The target is a DUF559 domain-containing protein from Pseudomonadota.

Target sequence: MTKEPTDFARQLRQRETHAEKLLWKRLRGGRLDGLKFRRQHPVGRYFADFACESARLIVELDGGVHDQDDTHLNDHVRQQEIEALGWFVLRFRNEQVTVALDTVLDAIRVQAQMAVTVSSHPPVG

Starting antibody Fv, with heavy (HC) and light (LC) chains each numbered sequentially: VH: EVQLVESGGGLVQPKGSLKLSCAASGFTFSDNAMNWVRQAPGKGLEWVARIRSKKHNYVTYYADSVKDRFTISRDDSQSMLYLQMNNLKTEDTAMYYCVRNYFDYWGQGTSVTVSS VL: DIQMTQSPASLSASVGETVTITCRASGNIFKVVAWFQQKQGKSPQLLVYNAKRLVDGVPSRFSGSGSGTQYSLKINSLQPEDFGSYYCQHLLMLPWTFGGGTKLEIK

All structures and effects on binding described here come from computational modelling, not measurement.

## Design 1

How does the starting design respond to HC F27Y and LC R53K?

Prediction: Affinity is expected to fall sharply, and the model can no longer place the antibody reliably. HC Phe27 had no lasting target contact, whereas LC Arg53 lay against target Phe88 and hydrogen-bonded to the backbone of Ala55 and Arg56. Lysine keeps the charge but lacks arginine's flat, multi-donor tip, which may matter, although the HC substitution could also be responsible. The starting design remains the running best.

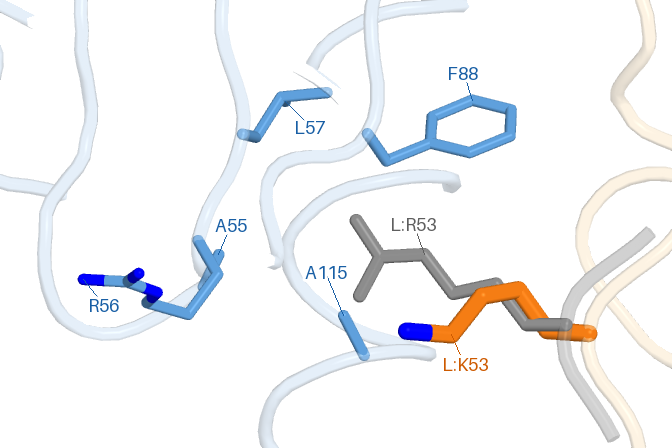
LC R53K near target Ala55, Arg56 and Phe88, with the old side chain gray, the new one orange and target residues blue. Each close-up shows one of several predicted models, with close polar atoms joined by dashes; the text counts only contacts that most of the models share.

## Design 2

What does LC N28G do on its own?

Prediction: Predicted affinity is essentially unchanged. LC Asn28 only grazed target Gln96, and glycine loses that contact, while LC Val55 picks up target Val118 elsewhere. The asparagine seems to contribute little, and the substitution is not kept.

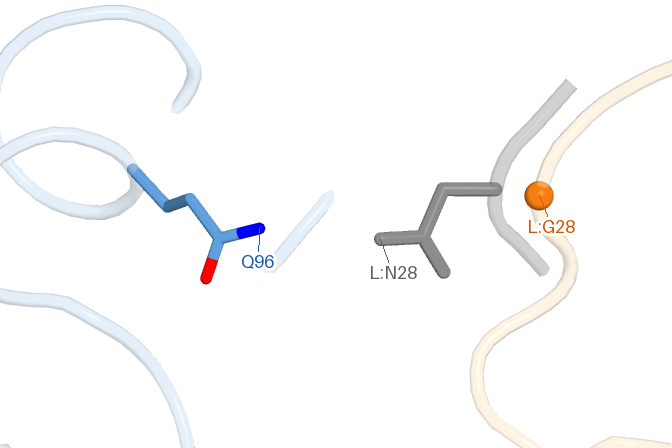
LC N28G beside target Gln96.

## Design 3

What happens with LC N28E/M93G?

Prediction: The pair is predicted to improve binding and becomes the running best. LC Glu28 makes no steady target contact. LC Met93 only brushed target Thr103, but Gly93 forms a backbone hydrogen bond to target Asp106. Removing a bulky side chain may let the loop approach the helix, though neither substitution is tested alone.

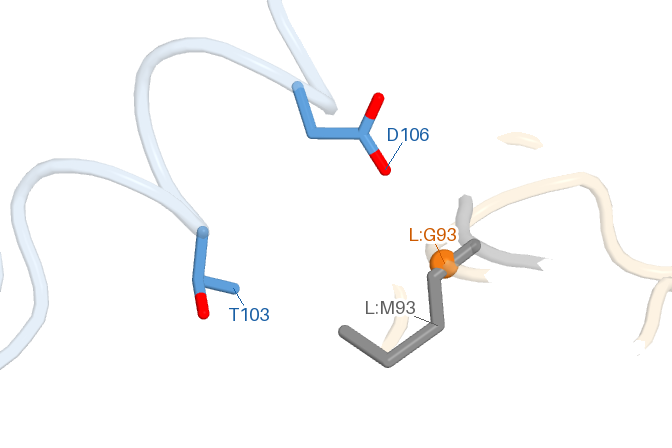
LC M93G with target Thr103 and Asp106.

## Design 4

How do HC K55H/R100S and LC Y49V/N50L compare with the running best?

Prediction: Predicted affinity is much lower, so design 3 stays. The HC substitutions remove Lys55's faint contact with target Asp33 and Arg100's hydrogen bond and packing with target His121. LC Tyr49 covered target Met114, Ala115 and Val118, while the smaller valine reaches only Met114. LC Leu50 retains a hydrogen bond with target Gln111 and adds Leu57, Phe88 and Leu90.

However, the antibody shifts: HC Arg52 loses its salt bridge to target Asp33, and LC Phe30 loses its hold on target Ala107 and Gln111. The new hydrophobic contacts apparently cannot offset these losses.

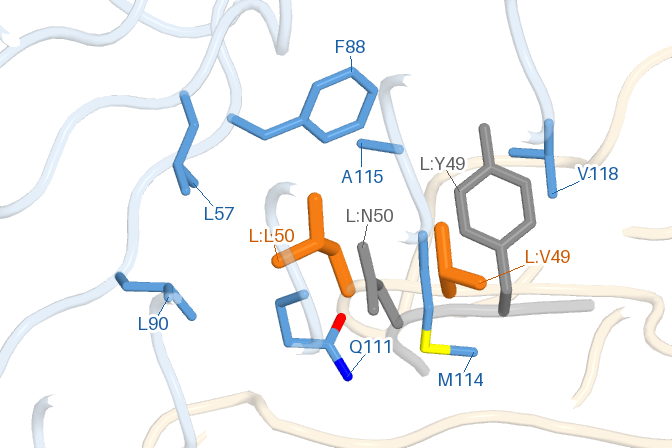
LC Y49V/N50L with target Leu57, Phe88, Leu90, Gln111, Met114, Ala115 and Val118.

## Design 5

What is the effect of HC Y102W?

Prediction: The substitution is expected to leave affinity about level and is not adopted. Both rings rest on target Val110, Gln113 and Met114. Tryptophan extends to target Thr117 but gives up tyrosine's hydrogen bond to Arg109, plausibly an even trade.

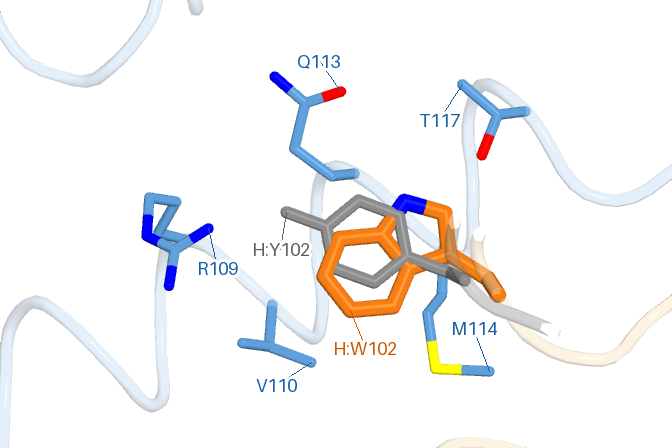
HC Y102W against target Arg109, Val110, Gln113, Met114 and Thr117.

## Design 6

What follows from HC R100H/Y102F with LC N50S/L92Y?

Prediction: This combination is predicted to impair binding, leaving design 3 ahead. HC His100 loses arginine's contact with target His121. HC Phe102 still lies on the helix but has no hydroxyl to bond with target Arg109. LC Ser50 touches target Phe88 and hydrogen-bonds to Gln111, while LC Tyr92 exchanges leucine's packing on target Asp106 for a hydrogen bond to Gln96.

As in design 4, the antibody moves and loses the same HC Arg52 and LC Phe30 contacts. That may outweigh a new salt bridge between LC Glu28 and target Arg93, but no single substitution can be blamed.

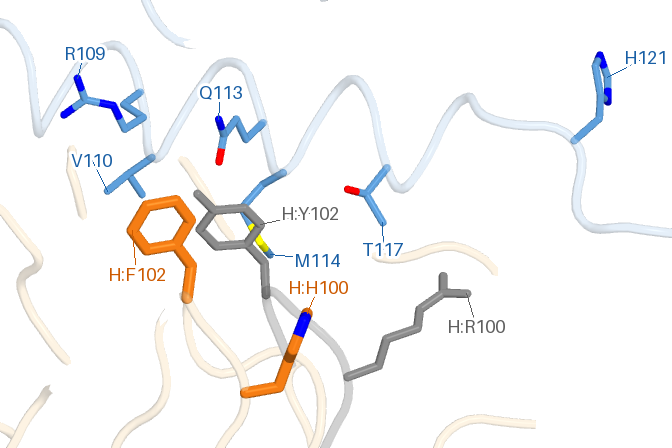
HC R100H/Y102F with target Arg109, Val110, Gln113, Met114 and His121.

## Design 7

How does LC K31G affect binding?

Prediction: Predicted affinity is higher, making this the running best. LC Lys31 lightly touched target Val89 and Gln111, and glycine keeps only the slight Gln111 contact. The contacts do not explain the gain. Glycine might ease the loop conformation next to LC Phe30, or remove a poorly placed charge.

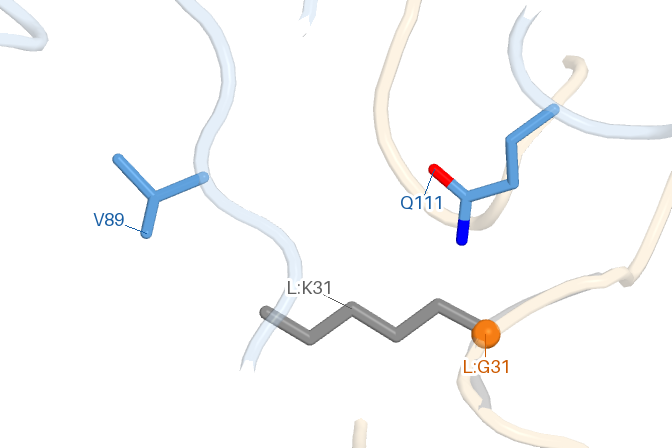
LC K31G near target Val89 and Gln111.

## Design 8

What does LC V55I change?

Prediction: Little difference in affinity is expected, and design 7 is retained. Valine and isoleucine both pack against target Val118. The extra carbon finds no new partner, suggesting that either branched hydrophobic side chain serves here.

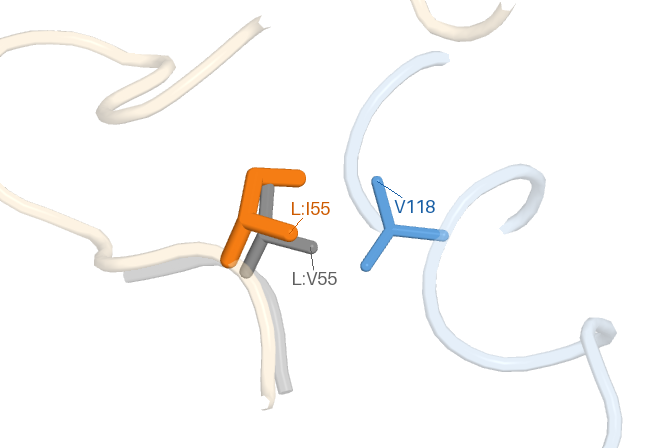
LC V55I next to target Val118.

## Design 9

How does the running best respond to LC F30R/L91F?

Prediction: The pair is expected to reduce affinity greatly and is dropped. LC Arg30 keeps phenylalanine's contacts with target Phe92 and Ala107 and its backbone hydrogen bond to Gln111, and now hydrogen-bonds to Gln96. LC Phe91 meets target Met114, as leucine did. The clearest loss is the bond from LC Gly93 to target Asp106. A charge may sit poorly in a largely nonpolar site, or the larger residue at LC 91 may displace its loop.

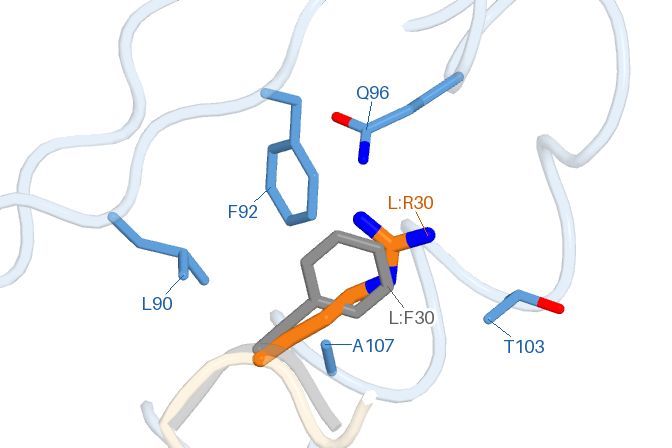
LC F30R among target Leu90, Phe92, Gln96, Thr103 and Ala107.

## Design 10

What comes of HC D104N with LC F30H/Y49M/R53V?

Prediction: Binding is predicted to be severely impaired, with no dependable docking arrangement, so design 7 stands. HC Asp104 only skimmed target Thr117 and Val118, but the LC residues did more. Phe30 lay against target Phe92, Gln96 and Ala107, Tyr49 covered Met114, Ala115 and Val118, and Arg53 engaged Phe88 and the Ala55 backbone. Disturbing all three sites together probably removes too much support.

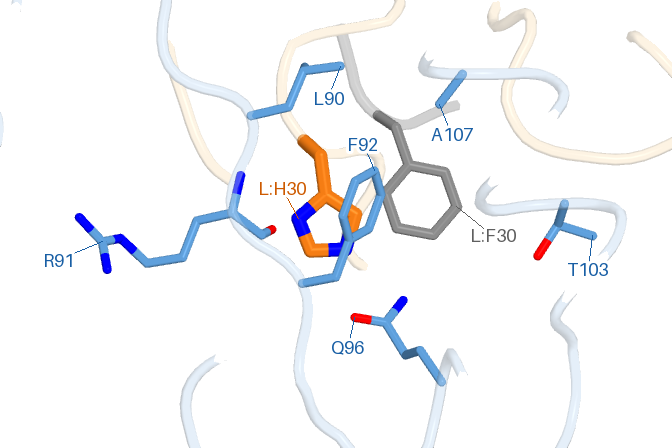
LC F30H with target Leu90, Phe92, Gln96, Thr103 and Ala107.

## Design 11

What results from LC L92A?

Prediction: Predicted affinity is lower, and the leucine is kept. LC Leu92 packed against target Thr103, Asp106 and Ala107, whereas alanine hardly reaches Asp106. The neighbouring hydrogen bond from LC Gly93 to target Asp106 also disappears. Since this substitution stands alone, it suggests that leucine both covers the helix and positions the adjacent backbone.

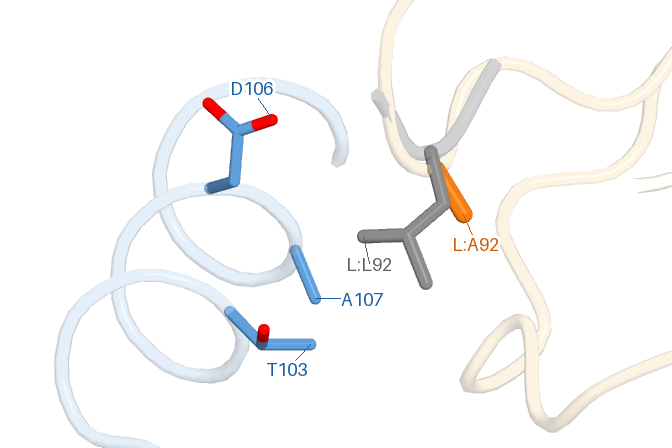
LC L92A facing target Thr103, Asp106 and Ala107.

## Design 12

How do HC F27L/R52S and LC G31A/Y49R fare?

Prediction: They are expected to reduce affinity drastically, and no convincing complex emerges, so design 7 holds. HC Phe27 and LC Gly31 had little or no target contact. Serine at HC 52 cannot reproduce arginine's salt bridge to target Asp33, and LC Arg49 puts a charge where tyrosine covered the nonpolar target residues Met114, Ala115 and Val118. Either could be costly, as could altered loop shapes.

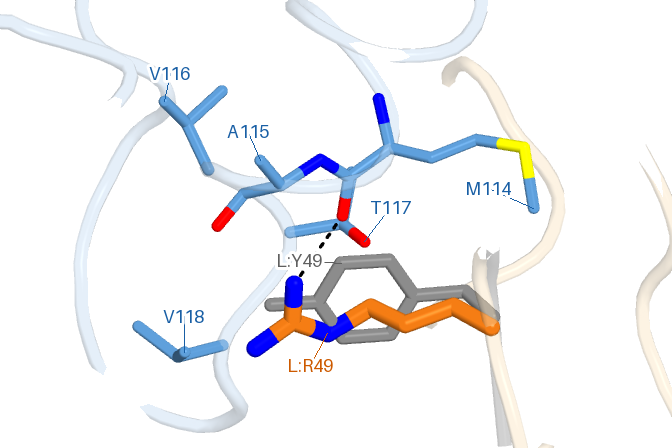
LC Y49R beside target Met114, Ala115 and Val118.

## Design 13

What is the effect of HC A33E/Y102W with LC K52R/W96Y?

Prediction: The set is expected to enhance affinity and becomes the running best. HC Trp102 keeps tyrosine's packing on target Val110, Gln113 and Met114 and adds a hydrogen bond to Gln113. LC Arg52 preserves lysine's salt bridge to target Glu83 and contact with Phe88, and also bonds to the Val89 backbone. HC 33 and LC 96 have no steady target contact before or after.

Elsewhere, HC Lys55 gains a salt bridge to target Asp33, LC Val32 reaches target Gln111, and LC Asn50 reaches target Phe88. LC Tyr49 loses target Ala115, and LC Arg53 its bond to target Ala55. The added polar bonds may explain the gain, but Y102W alone was neutral in an earlier background, so the credit belongs to the set.

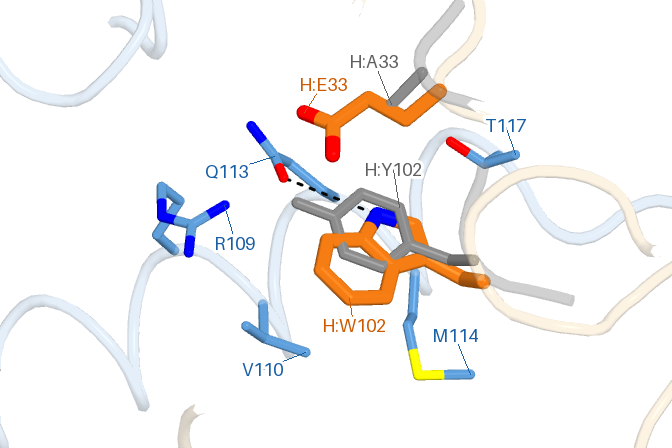
HC A33E/Y102W with target Arg109, Val110, Gln113, Met114 and Thr117.

## Design 14

What happens with HC W102Y and LC N50E/D56E/L91S?

Prediction: Predicted affinity is far lower, and the set is rejected. HC Tyr102 keeps the packing but loses the hydrogen bond to target Gln113. LC Glu50 loses asparagine's contact with target Phe88 and its bond to the Gln111 backbone, while LC 56 still only grazes target His121. LC Ser91 gives up leucine's packing on target Met114.

The antibody shifts, gaining HC contacts with target Gln113 and Val118 but losing others with Asp33 and His121. Because tyrosine at HC 102 was tolerated earlier, LC 50 and 91 are the likelier causes.

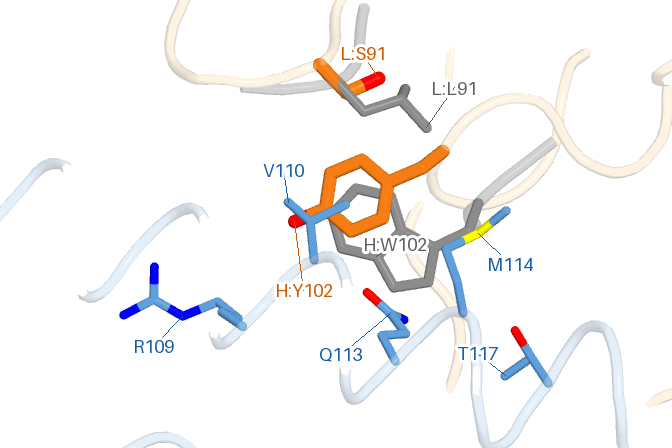
HC W102Y and LC L91S with target Arg109, Val110, Gln113, Met114 and Thr117.

## What the predictions favor

Design 13 is the best overall, with a confidently modelled interface and much higher predicted affinity than the start. It carries HC A33E/Y102W and LC N28E/K31G/K52R/M93G/W96Y.

Final sequence: VH: EVQLVESGGGLVQPKGSLKLSCAASGFTFSDNEMNWVRQAPGKGLEWVARIRSKKHNYVTYYADSVKDRFTISRDDSQSMLYLQMNNLKTEDTAMYYCVRNWFDYWGQGTSVTVSS VL: DIQMTQSPASLSASVGETVTITCRASGEIFGVVAWFQQKQGKSPQLLVYNARRLVDGVPSRFSGSGSGTQYSLKINSLQPEDFGSYYCQHLLGLPYTFGGGTKLEIK

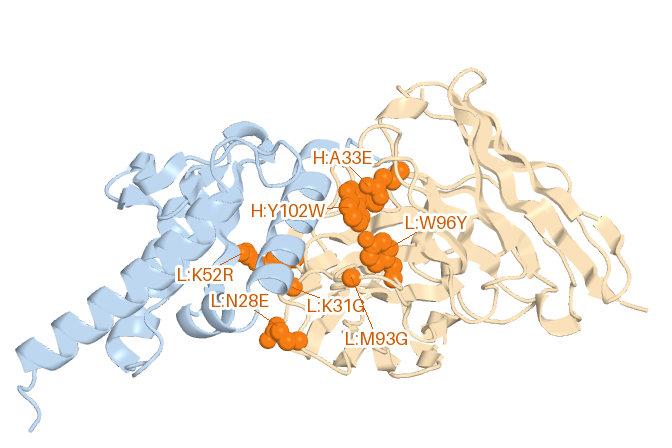
The whole final complex, with the target pale blue, the binder pale orange and side chains that differ from the start as orange spheres.

The predictions favor hydrophobic coverage of the target surface running from Thr103 to Val118. That means aromatic rings at LC 30, LC 49 and HC 102, leucines at LC 91 and 92, and valine or isoleucine at LC 55. Glycine is favored at LC 31 and, alongside Glu28, at LC 93, where the backbone bonds to target Asp106.

Around this core, the model favors well-placed polar groups: LC Asn50 for the target's Gln111 backbone, LC Arg52 for its Glu83 and Val89, LC Arg53 against its Phe88, and a basic residue such as HC Lys55 for its Asp33.

The clearest thing to avoid is trimming LC Leu92 to alanine. Every design replacing LC Phe30, Tyr49, Asn50, Arg53 or Leu91 also has lower predicted affinity, though always with other substitutions present. The predictions thus lean against adding charge to the nonpolar patches or gaining new contacts at the cost of the established docking position.